# Swapping Side Chains on a Three-Helix Minibinder for a DUF6924 Domain

The target was a DUF6924 domain-containing protein from the fungus *Tetrapyrgos nigripes*, possibly one domain of it. The structures and outcomes below were computed, not measured, and any of them could be wrong.

Target sequence: MPERNIALYISSSSITPERRAQIQHALDTTSTEHGQGPARPGWIEFVPDSNTWSIGMSSQDVHQKHSQENVPHYPRRPIIILDERTAQDGTLLVVSPAVDEETDQWKHVELRFALRRVPDTAMNLVIGNQTLEEYKSHVDEDGVFRWFKGSTVPNPDHD

Starting design, 72 residues: MKFDPKSLEKIFDEIFKAFLEFIKTGNFEDFEESIANLLDDIDDPKLYREARKFIRFLRKLYQLLQKEKRKR

The starting design laid its second and third helices, and the loop between them, against the target. On helix 2, Ile35 and Leu39 packed on the target's Ile127, Ala36 on its Pro2 and Val126, and Asp40 paired with its Arg4. On helix 3, Pro45 and Tyr48 packed on the target's Trp106, while Arg49, Arg52 and Arg56 faced its acids Glu101, Asp104 and Glu134. Each design below applied a set of swaps to the template, meaning the best design so far.

## Glu32Ala/Asp40Asn/Pro45Phe/Tyr48Phe

In the Glu32Ala/Asp40Asn/Pro45Phe/Tyr48Phe variant, predicted recognition of the target was much poorer. On helix 2, Ala32 gave up Glu32's contacts with the target's His34 and Ile127, and Asn40 lost the salt bridge to its Arg4. Phe45 and Phe48, on helix 3, kept their packing. Asparagine carries no charge to pair with arginine, which may have been part of the cost. The template stayed as it was.

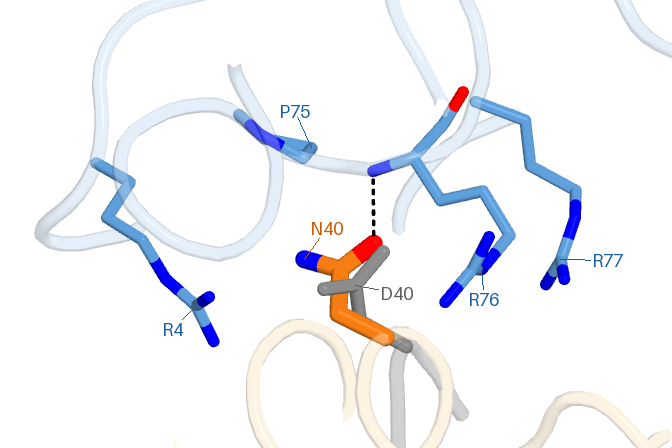
Close-up of Asp40Asn near target residues Arg4, Pro75, Arg76 and Arg77, with the old side chain gray, the new one orange and the target blue. Here and below, any dashes link polar atoms that lie close in one sampled model; the text counts only contacts that most of the models share.

## Glu32Leu/Asp40Gln/Ile42Asp/Asp44Trp

Applied to the template, Glu32Leu/Asp40Gln/Ile42Asp/Asp44Trp was predicted to disfavor binding strongly. Leu32 only grazed the target's Ile127, and Gln40 lost the salt bridge to its Arg4. In the loop, Asp42 lost a backbone hydrogen bond to the target's Arg77, and Trp44 found no steady partner. Ile35 and Leu39 also came off Ile127, so weaker nonpolar contact there may have contributed. The template was unchanged.

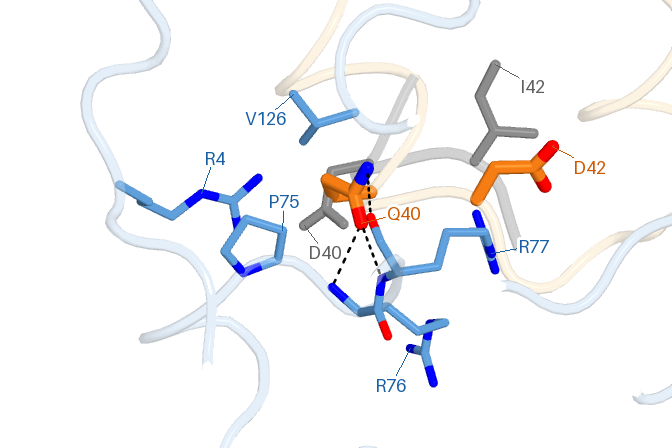
Close-up of Asp40Gln and Ile42Asp near target residues Arg4, Pro75, Arg76, Arg77 and Val126.

## Ala36Trp/Leu39Gln/Pro45Gln/Arg52Lys

What Ala36Trp/Leu39Gln/Pro45Gln/Arg52Lys did, basically, was reduce predicted binding sharply. The model could not place the altered residues reliably, so there were no new contacts to compare. In the template, Ala36 sat snugly on the target's Pro2 and Val126, and Leu39 on its Ile127. Tryptophan is far bulkier than alanine, so crowding on helix 2 was one possible cause. The template carried on unaltered.

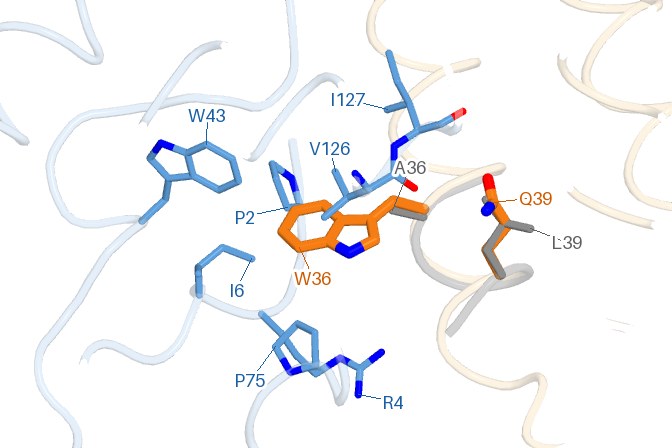
Close-up of Ala36Trp and Leu39Gln near target residues Pro2, Arg4, Val126 and Ile127.

## Glu33Lys/Ile35Leu/Arg49Leu/Arg59His

Relative to the template, Glu33Lys/Ile35Leu/Arg49Leu/Arg59His made the design a poorer predicted binder of the target. On helix 2, Lys33 replaced a negative charge near the target's Glu3 and packed on Met1, Pro2 and Glu3, while Leu35 still packed on Ile127. On helix 3, Leu49 lost the salt bridges to the target's Glu101 and Asp104, and His59 moved from Ile127 to Asn129. Leucine cannot pair with acids, a likely drawback at position 49. The template remained in place.

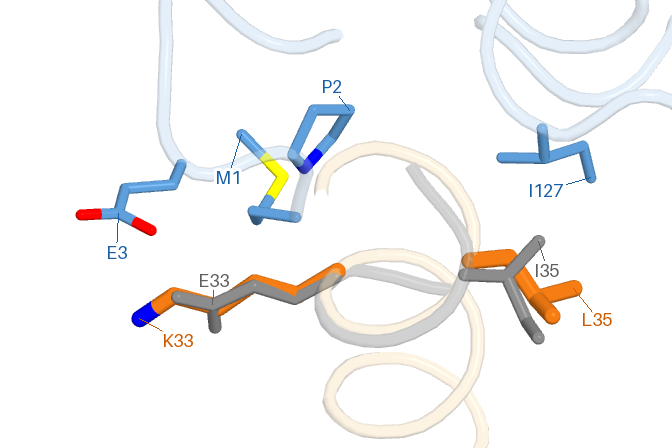
Close-up of Glu33Lys and Ile35Leu near target residues Met1, Pro2, Glu3 and Ile127.

## Ala36Val/Asp43Gly/Tyr48Trp/Arg49Tyr

Ala36Val/Asp43Gly/Tyr48Trp/Arg49Tyr may have rendered the design less potent than the template at binding the target, by prediction. Val36 added packing on the target's Ile127, and Trp48 added Val99. Gly43 lost the salt bridge to the target's Arg76 but kept its backbone hydrogen bond to Trp106. Tyr49 swapped two salt bridges for one hydrogen bond to Glu101. That lost charge pairing may have outweighed the added packing. The template was kept.

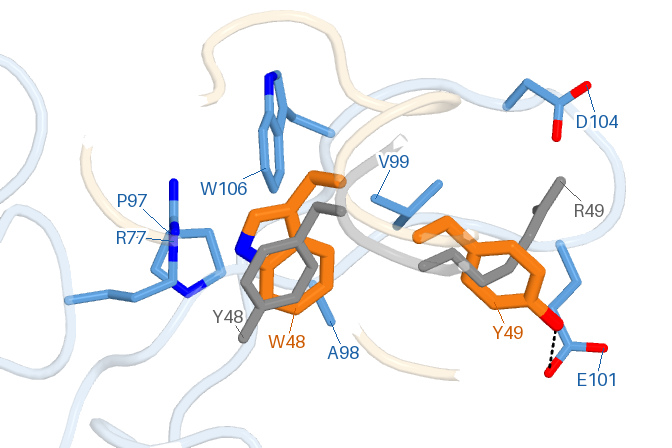
Close-up of Tyr48Trp and Arg49Tyr near target residues Arg77, Val99, Glu101, Asp104 and Trp106.

## Glu32Leu/Glu33Ser/Ala36Val/Ile55Leu

Glu32Leu/Glu33Ser/Ala36Val/Ile55Leu likely made the design a tighter binder than the template, according to the prediction, and it became the new template. Leu32 packed on the target's Met123 and Ile127. Ser33 removed a negative charge from beside Glu3 and bonded to that residue's backbone. Val36 reached Pro75 as well as Pro2 and Val126, while Leu55, on helix 3, barely met Ile127. Extra nonpolar contact along helix 2 may have helped, but Glu32Leu and Ala36Val had each appeared in a poorer design, so neither earns the credit alone.

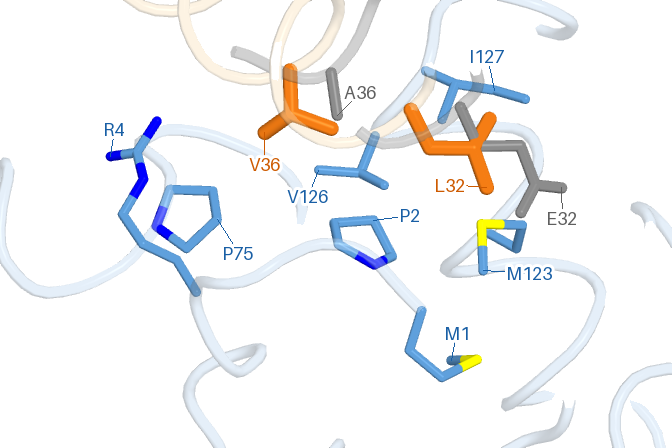
Close-up of Ala36Val and Glu32Leu near target residues Pro2, Pro75, Met123, Val126 and Ile127.

## Leu39Phe/Asp40Ser/Asp43Gly/Arg56Pro

In the Leu39Phe/Asp40Ser/Asp43Gly/Arg56Pro variant, predicted recognition of the target was much poorer. Phe39 left the target's Ile127. Ser40 kept a hydrogen bond to Arg4 but not the salt bridge, and Gly43 held its backbone bond to Trp106. On helix 3, Pro56 lost every steady contact, including Arg56's salt bridge to the target's Glu134. Two charge pairings were gone, which may have mattered. The template from the previous design stood.

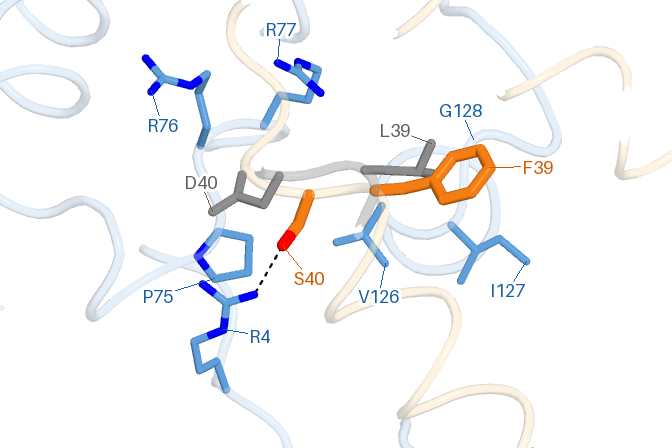
Close-up of Asp40Ser and Leu39Phe near target residues Arg4, Pro75, Arg76, Arg77 and Ile127.

## Leu32Gln/Leu39Phe/Asp43Glu/Arg49Ser

Applied to the template, Leu32Gln/Leu39Phe/Asp43Glu/Arg49Ser was predicted to disfavor binding strongly. Gln32 still packed on the target's Met123 and Ile127, but Phe39 shifted from Ile127 to Gly128. Glu43 kept the backbone bond to Trp106. Ser49 retained Val99 and a hydrogen bond to Glu101, yet lost both salt bridges. Serine is short and uncharged, a plausible weakness opposite two acids. The template did not change.

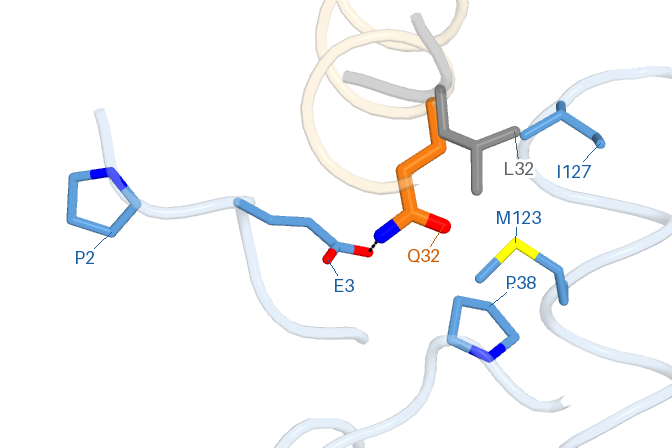
Close-up of Leu32Gln near target residues Pro2, Glu3, Pro38, Met123 and Ile127.

## Glu29Arg/Lys46Gln/Arg49His/Arg59Lys

What Glu29Arg/Lys46Gln/Arg49His/Arg59Lys did, basically, was reduce predicted binding sharply. Arg29, on helix 2, gained a salt bridge to the target's Glu3 but came close to its Arg40, where two positive charges would repel. On helix 3, Gln46 still met Asp104, His49 kept only packing on Glu101, and Lys59 kept its hydrogen bond to Asn129. The repulsion at Arg40 may have offset the new salt bridge. The template was retained.

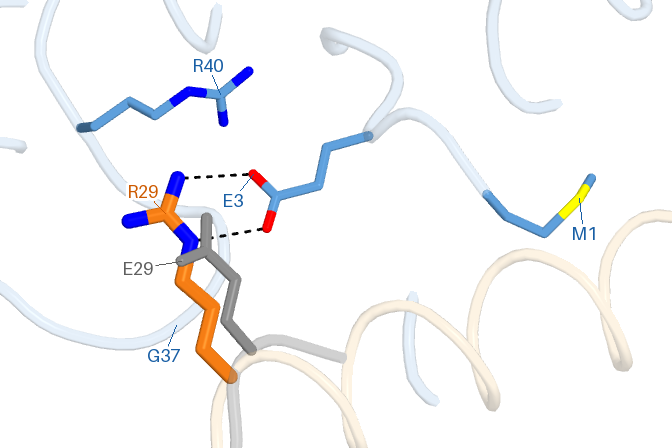
Close-up of Glu29Arg near target residues Met1, Glu3, Gly37 and Arg40.

## Leu39Phe/Asp43Leu/Tyr48Phe/Arg52His

Relative to the template, Leu39Phe/Asp43Leu/Tyr48Phe/Arg52His made the design a much poorer predicted binder of the target. Phe39 lost the target's Ile127 and only brushed Arg77. Leu43 kept the backbone bond to Trp106, and Phe48 packed on Arg77, Val99 and Trp106. His52 still bonded to the backbone of Gly128 but lost Thr131 and the salt bridge to Glu134. Histidine's shorter side chain may explain that retreat. The template was untouched.

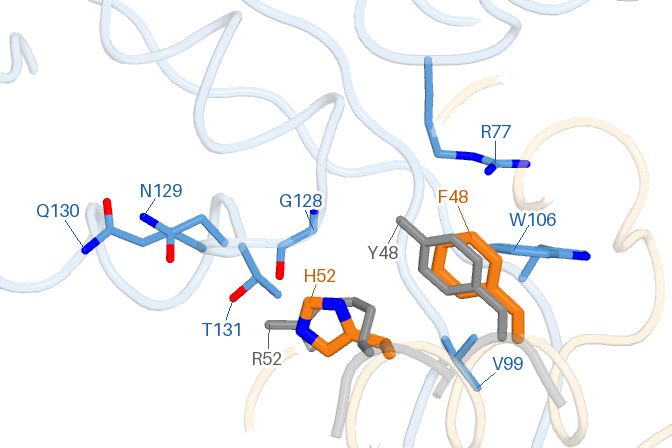
Close-up of Arg52His and Tyr48Phe near target residues Arg77, Val99, Trp106, Gly128 and Thr131.

## Phe28Lys/Asp40Glu/Arg49Lys/Arg52Ser

Phe28Lys/Asp40Glu/Arg49Lys/Arg52Ser may have rendered the design far less potent than the template at binding the target, by prediction. Lys28, early on helix 2, lost Phe28's packing on the target's Gln36. Glu40 kept the salt bridge to Arg4 but lost its contacts with Arg76, while Lys49 preserved both salt bridges. Ser52 touched nothing steadily. Serine is too short and uncharged to stand in for arginine, a probable part of the loss. The template held.

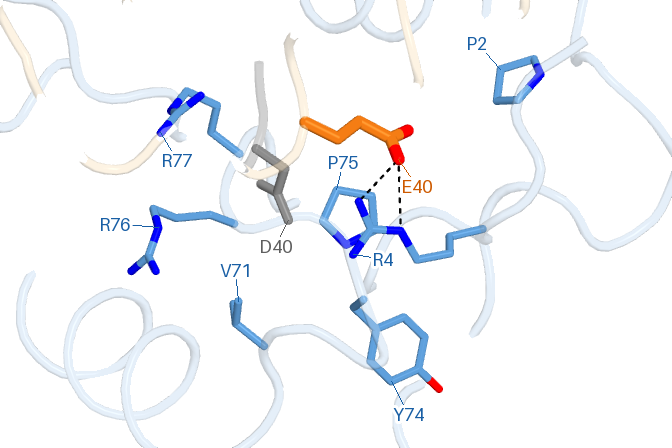
Close-up of Asp40Glu near target residues Arg4, Tyr74, Pro75, Arg76 and Arg77.

## Ser33Asn/Arg49Lys/Arg52Ser/Arg59Leu

Ser33Asn/Arg49Lys/Arg52Ser/Arg59Leu likely made the design a looser binder than the template, according to the prediction. Asn33 added contacts with the target's Met1 and Pro2, and Lys49 kept the salt bridges to Glu101 and Asp104. Ser52 barely met Gly128, and Leu59 kept its packing on Asn129 without the hydrogen bond. The contacts surrendered at position 52 were the clearest candidate for the decline. The template stayed put.

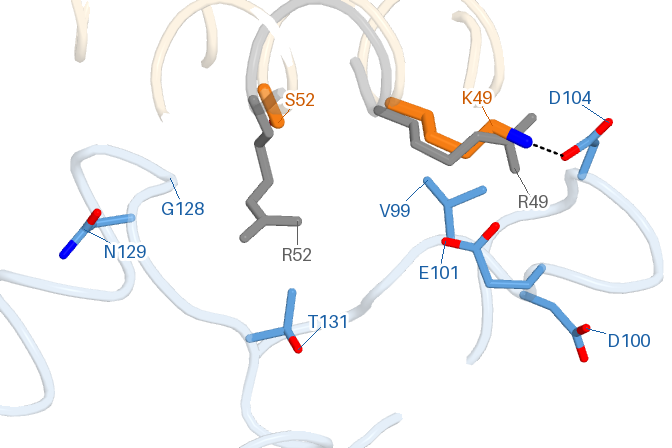
Close-up of Arg49Lys and Arg52Ser near target residues Val99, Glu101, Asp104, Gly128 and Thr131.

## Ile35Phe/Asp44Tyr/Pro45Ala/Arg49Glu

In the Ile35Phe/Asp44Tyr/Pro45Ala/Arg49Glu variant, predicted recognition of the target was much poorer. Phe35 lost the target's Ile127, and Tyr44, in the loop, met Trp106 as faintly as Asp44 had. Ala45 kept most of its packing but lost Asp104. Glu49 gave up both salt bridges and placed a negative charge near Glu101. Repulsion between those acids was a likely contributor. The template persisted.

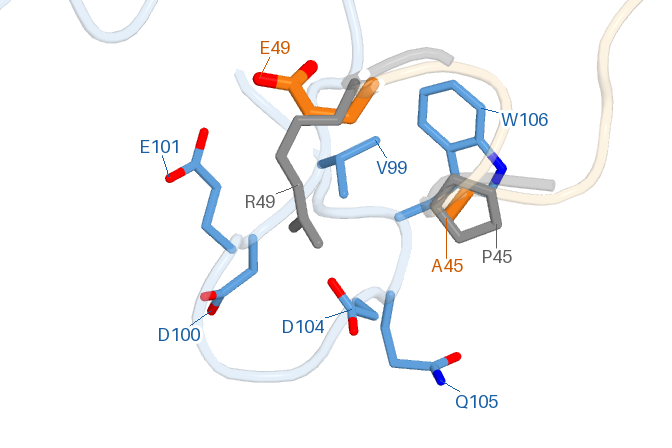
Close-up of Pro45Ala and Arg49Glu near target residues Val99, Glu101, Asp104, Gln105 and Trp106.

## Phe28Glu/Asn37Asp/Leu55Ile/Arg59Leu

Applied to the template, Phe28Glu/Asn37Asp/Leu55Ile/Arg59Leu was predicted to favor binding, and it became the new template. On helix 2, Asp37 turned a hydrogen bond with the target's Arg4 into a salt bridge, while Glu28 made no steady contact. On helix 3, Leu59 packed on Ile127 and Asn129, and Ile55 still barely reached Ile127. The added charge pairing at Arg4 may have helped, though no variant tested Asn37Asp alone.

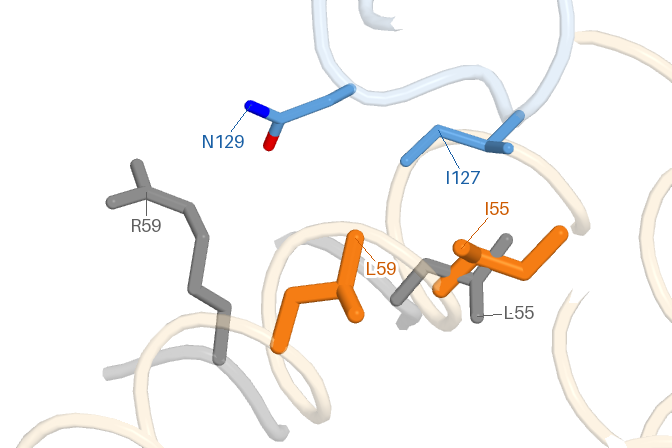
Close-up of Arg59Leu and Leu55Ile near target residues Ile127 and Asn129.

## Asp43Asn/Asp44Tyr/Pro45Arg/Ile55Leu

What Asp43Asn/Asp44Tyr/Pro45Arg/Ile55Leu did, basically, was reduce predicted binding sharply. In the template, Asp43 made a backbone bond to the target's Trp106, and Pro45 packed on Val99, Asp104, Gln105 and Trp106. The model gave no trustworthy position for any of the four replacements, so the contacts could not explain the drop. The template, with Asp37 and Leu59, remained.

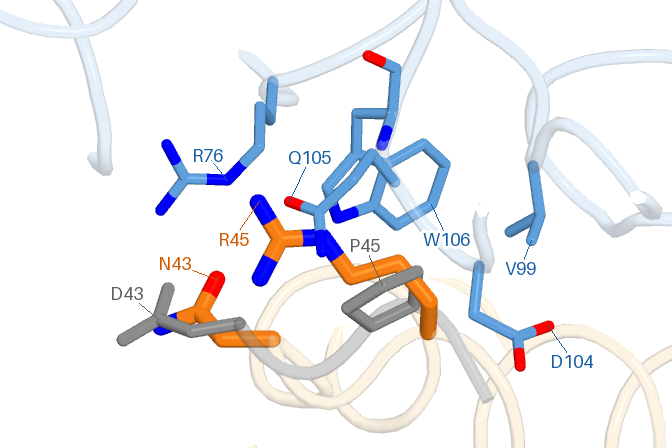
Close-up of Pro45Arg and Asp43Asn near target residues Arg76, Val99, Asp104, Gln105 and Trp106.

## Asp40Glu/Arg49Lys/Arg52Gln/Leu59Arg

Relative to the template, Asp40Glu/Arg49Lys/Arg52Gln/Leu59Arg made the design a poorer predicted binder of the target. Glu40 kept its bond to the backbone of the target's Arg76 but lost the salt bridge to Arg4. Lys49 held both salt bridges without the packing on Val99, Gln52 lost Thr131, and Arg59 only skimmed Ile127 and Asn129. The missing Arg4 pairing may have been one cost among several. The template endured.

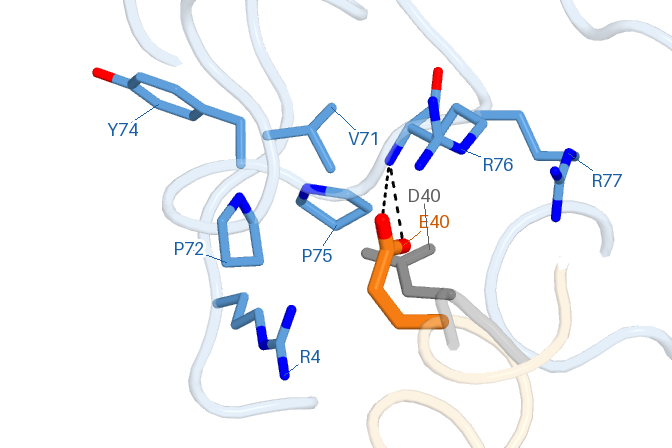
Close-up of Asp40Glu near target residues Arg4, Tyr74, Pro75, Arg76 and Arg77.

## Glu29Met/Leu32Ile/Asp43Glu/Pro45Met

Glu29Met/Leu32Ile/Asp43Glu/Pro45Met may have rendered the design far less potent than the template at binding the target, by prediction. Met29 gained packing on the target's Glu3 and Trp43, and Met45 matched proline's contacts. Ile32 traded Met1 and Pro2 for Met123, while Glu43 lost the backbone bond to Trp106. Val36 also left Pro2 and Ile127, so reduced nonpolar contact there may have played a part. The template was preserved.

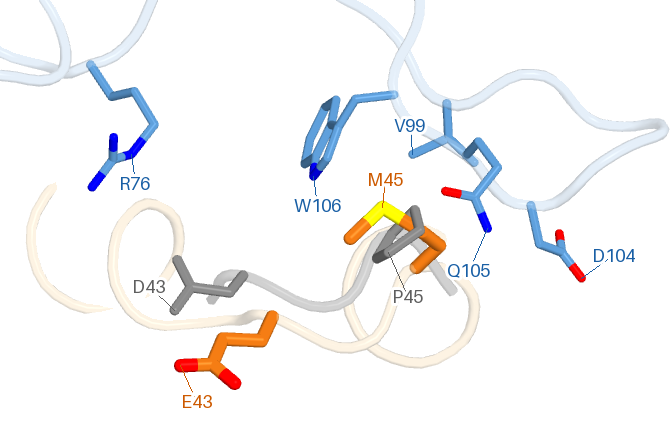
Close-up of Pro45Met and Asp43Glu near target residues Arg76, Val99, Asp104, Gln105 and Trp106.

## Asp44Glu/Pro45Phe/Arg52Lys/Arg56Glu

Asp44Glu/Pro45Phe/Arg52Lys/Arg56Glu likely made the design a much looser binder than the template, according to the prediction. None of the new side chains could be placed with confidence. Arg56 had paired with the target's Glu134, and a glutamate there would bring like charge instead, a possible contributor that the model could not confirm. The template was not replaced.

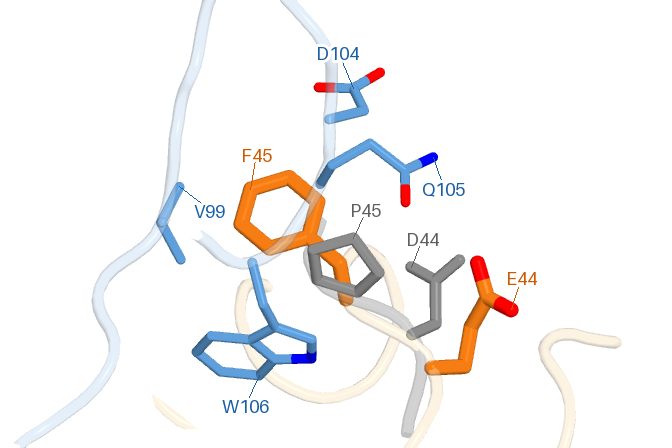
Close-up of Pro45Phe and Asp44Glu near target residues Val99, Asp104, Gln105 and Trp106.

## Glu29Leu/Leu32Ile/Pro45Val/Arg52Ser

In the Glu29Leu/Leu32Ile/Pro45Val/Arg52Ser variant, predicted recognition of the target was much poorer. Leu29 and Ile32 both reached the target's Pro38, and Val45 kept all of proline's contacts. Ser52 kept its bond to the backbone of Gly128 but lost the packing on Gly128 and Thr131. Ser33 and Val36 lost contacts too. Serine's small size may account for the thinner contact at position 52. The template again stood.

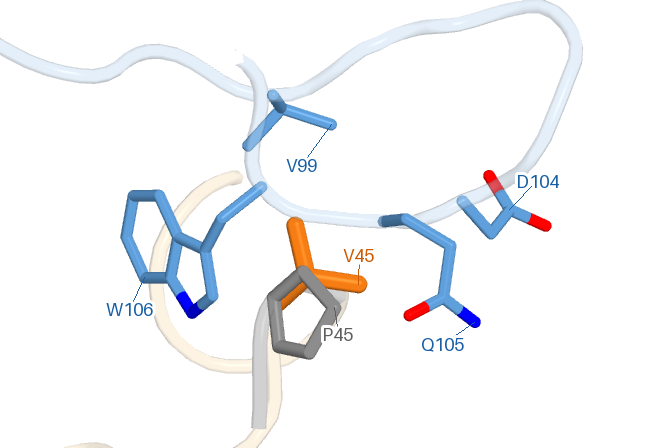
Close-up of Pro45Val near target residues Val99, Asp104, Gln105 and Trp106.

## The design that came out ahead

The best predicted binder was the Phe28Glu/Asn37Asp/Leu55Ile/Arg59Leu design, built on Glu32Leu/Glu33Ser/Ala36Val. Position 55 ended as the isoleucine it began as.

Final design: MKFDPKSLEKIFDEIFKAFLEFIKTGNEEDFLSSIVDLLDDIDDPKLYREARKFIRFLLKLYQLLQKEKRKR

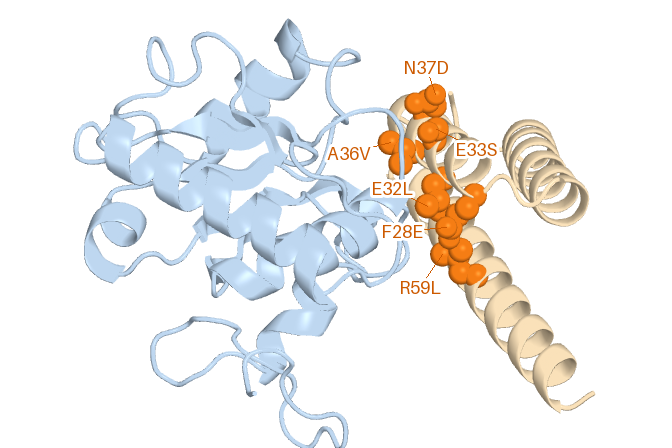
The whole final complex, with the target pale blue, the binder pale orange and the side chains that differ from the start shown as orange spheres.

## What this target wants from a binder

The predictions favor a nonpolar face on helix 2 against the target's Pro2, Val126 and Ile127. Leu32, Ile35, Val36 and Leu39 supplied it. Phenylalanine at 35 or 39 lost the Ile127 packing, and every design carrying it fared much worse. Beside that face, Asp37 and Asp40 suited the target's Arg4. All replacements of Asp40, even glutamate, sat in poorer designs.

On helix 3, the predictions favor arginine at 49, 52 and 56, facing acids and the loop around Gly128. Lysine at 49 kept the salt bridges, yet its designs still fell short, for reasons never isolated. Acidic side chains at 49 or 56 are best avoided. Leucine at 59 appeared in both a better and a poorer design, so its value depends on its neighbors or remains uncertain.

Pro45 is best left alone. Every replacement came in a much poorer design, even when the packing survived, so the contacts do not say why. At Asp43, the backbone bond to the target's Trp106 often outlasted a swap, but no design with a change there improved. Because swaps always came in groups, these are leanings for single positions, not proofs.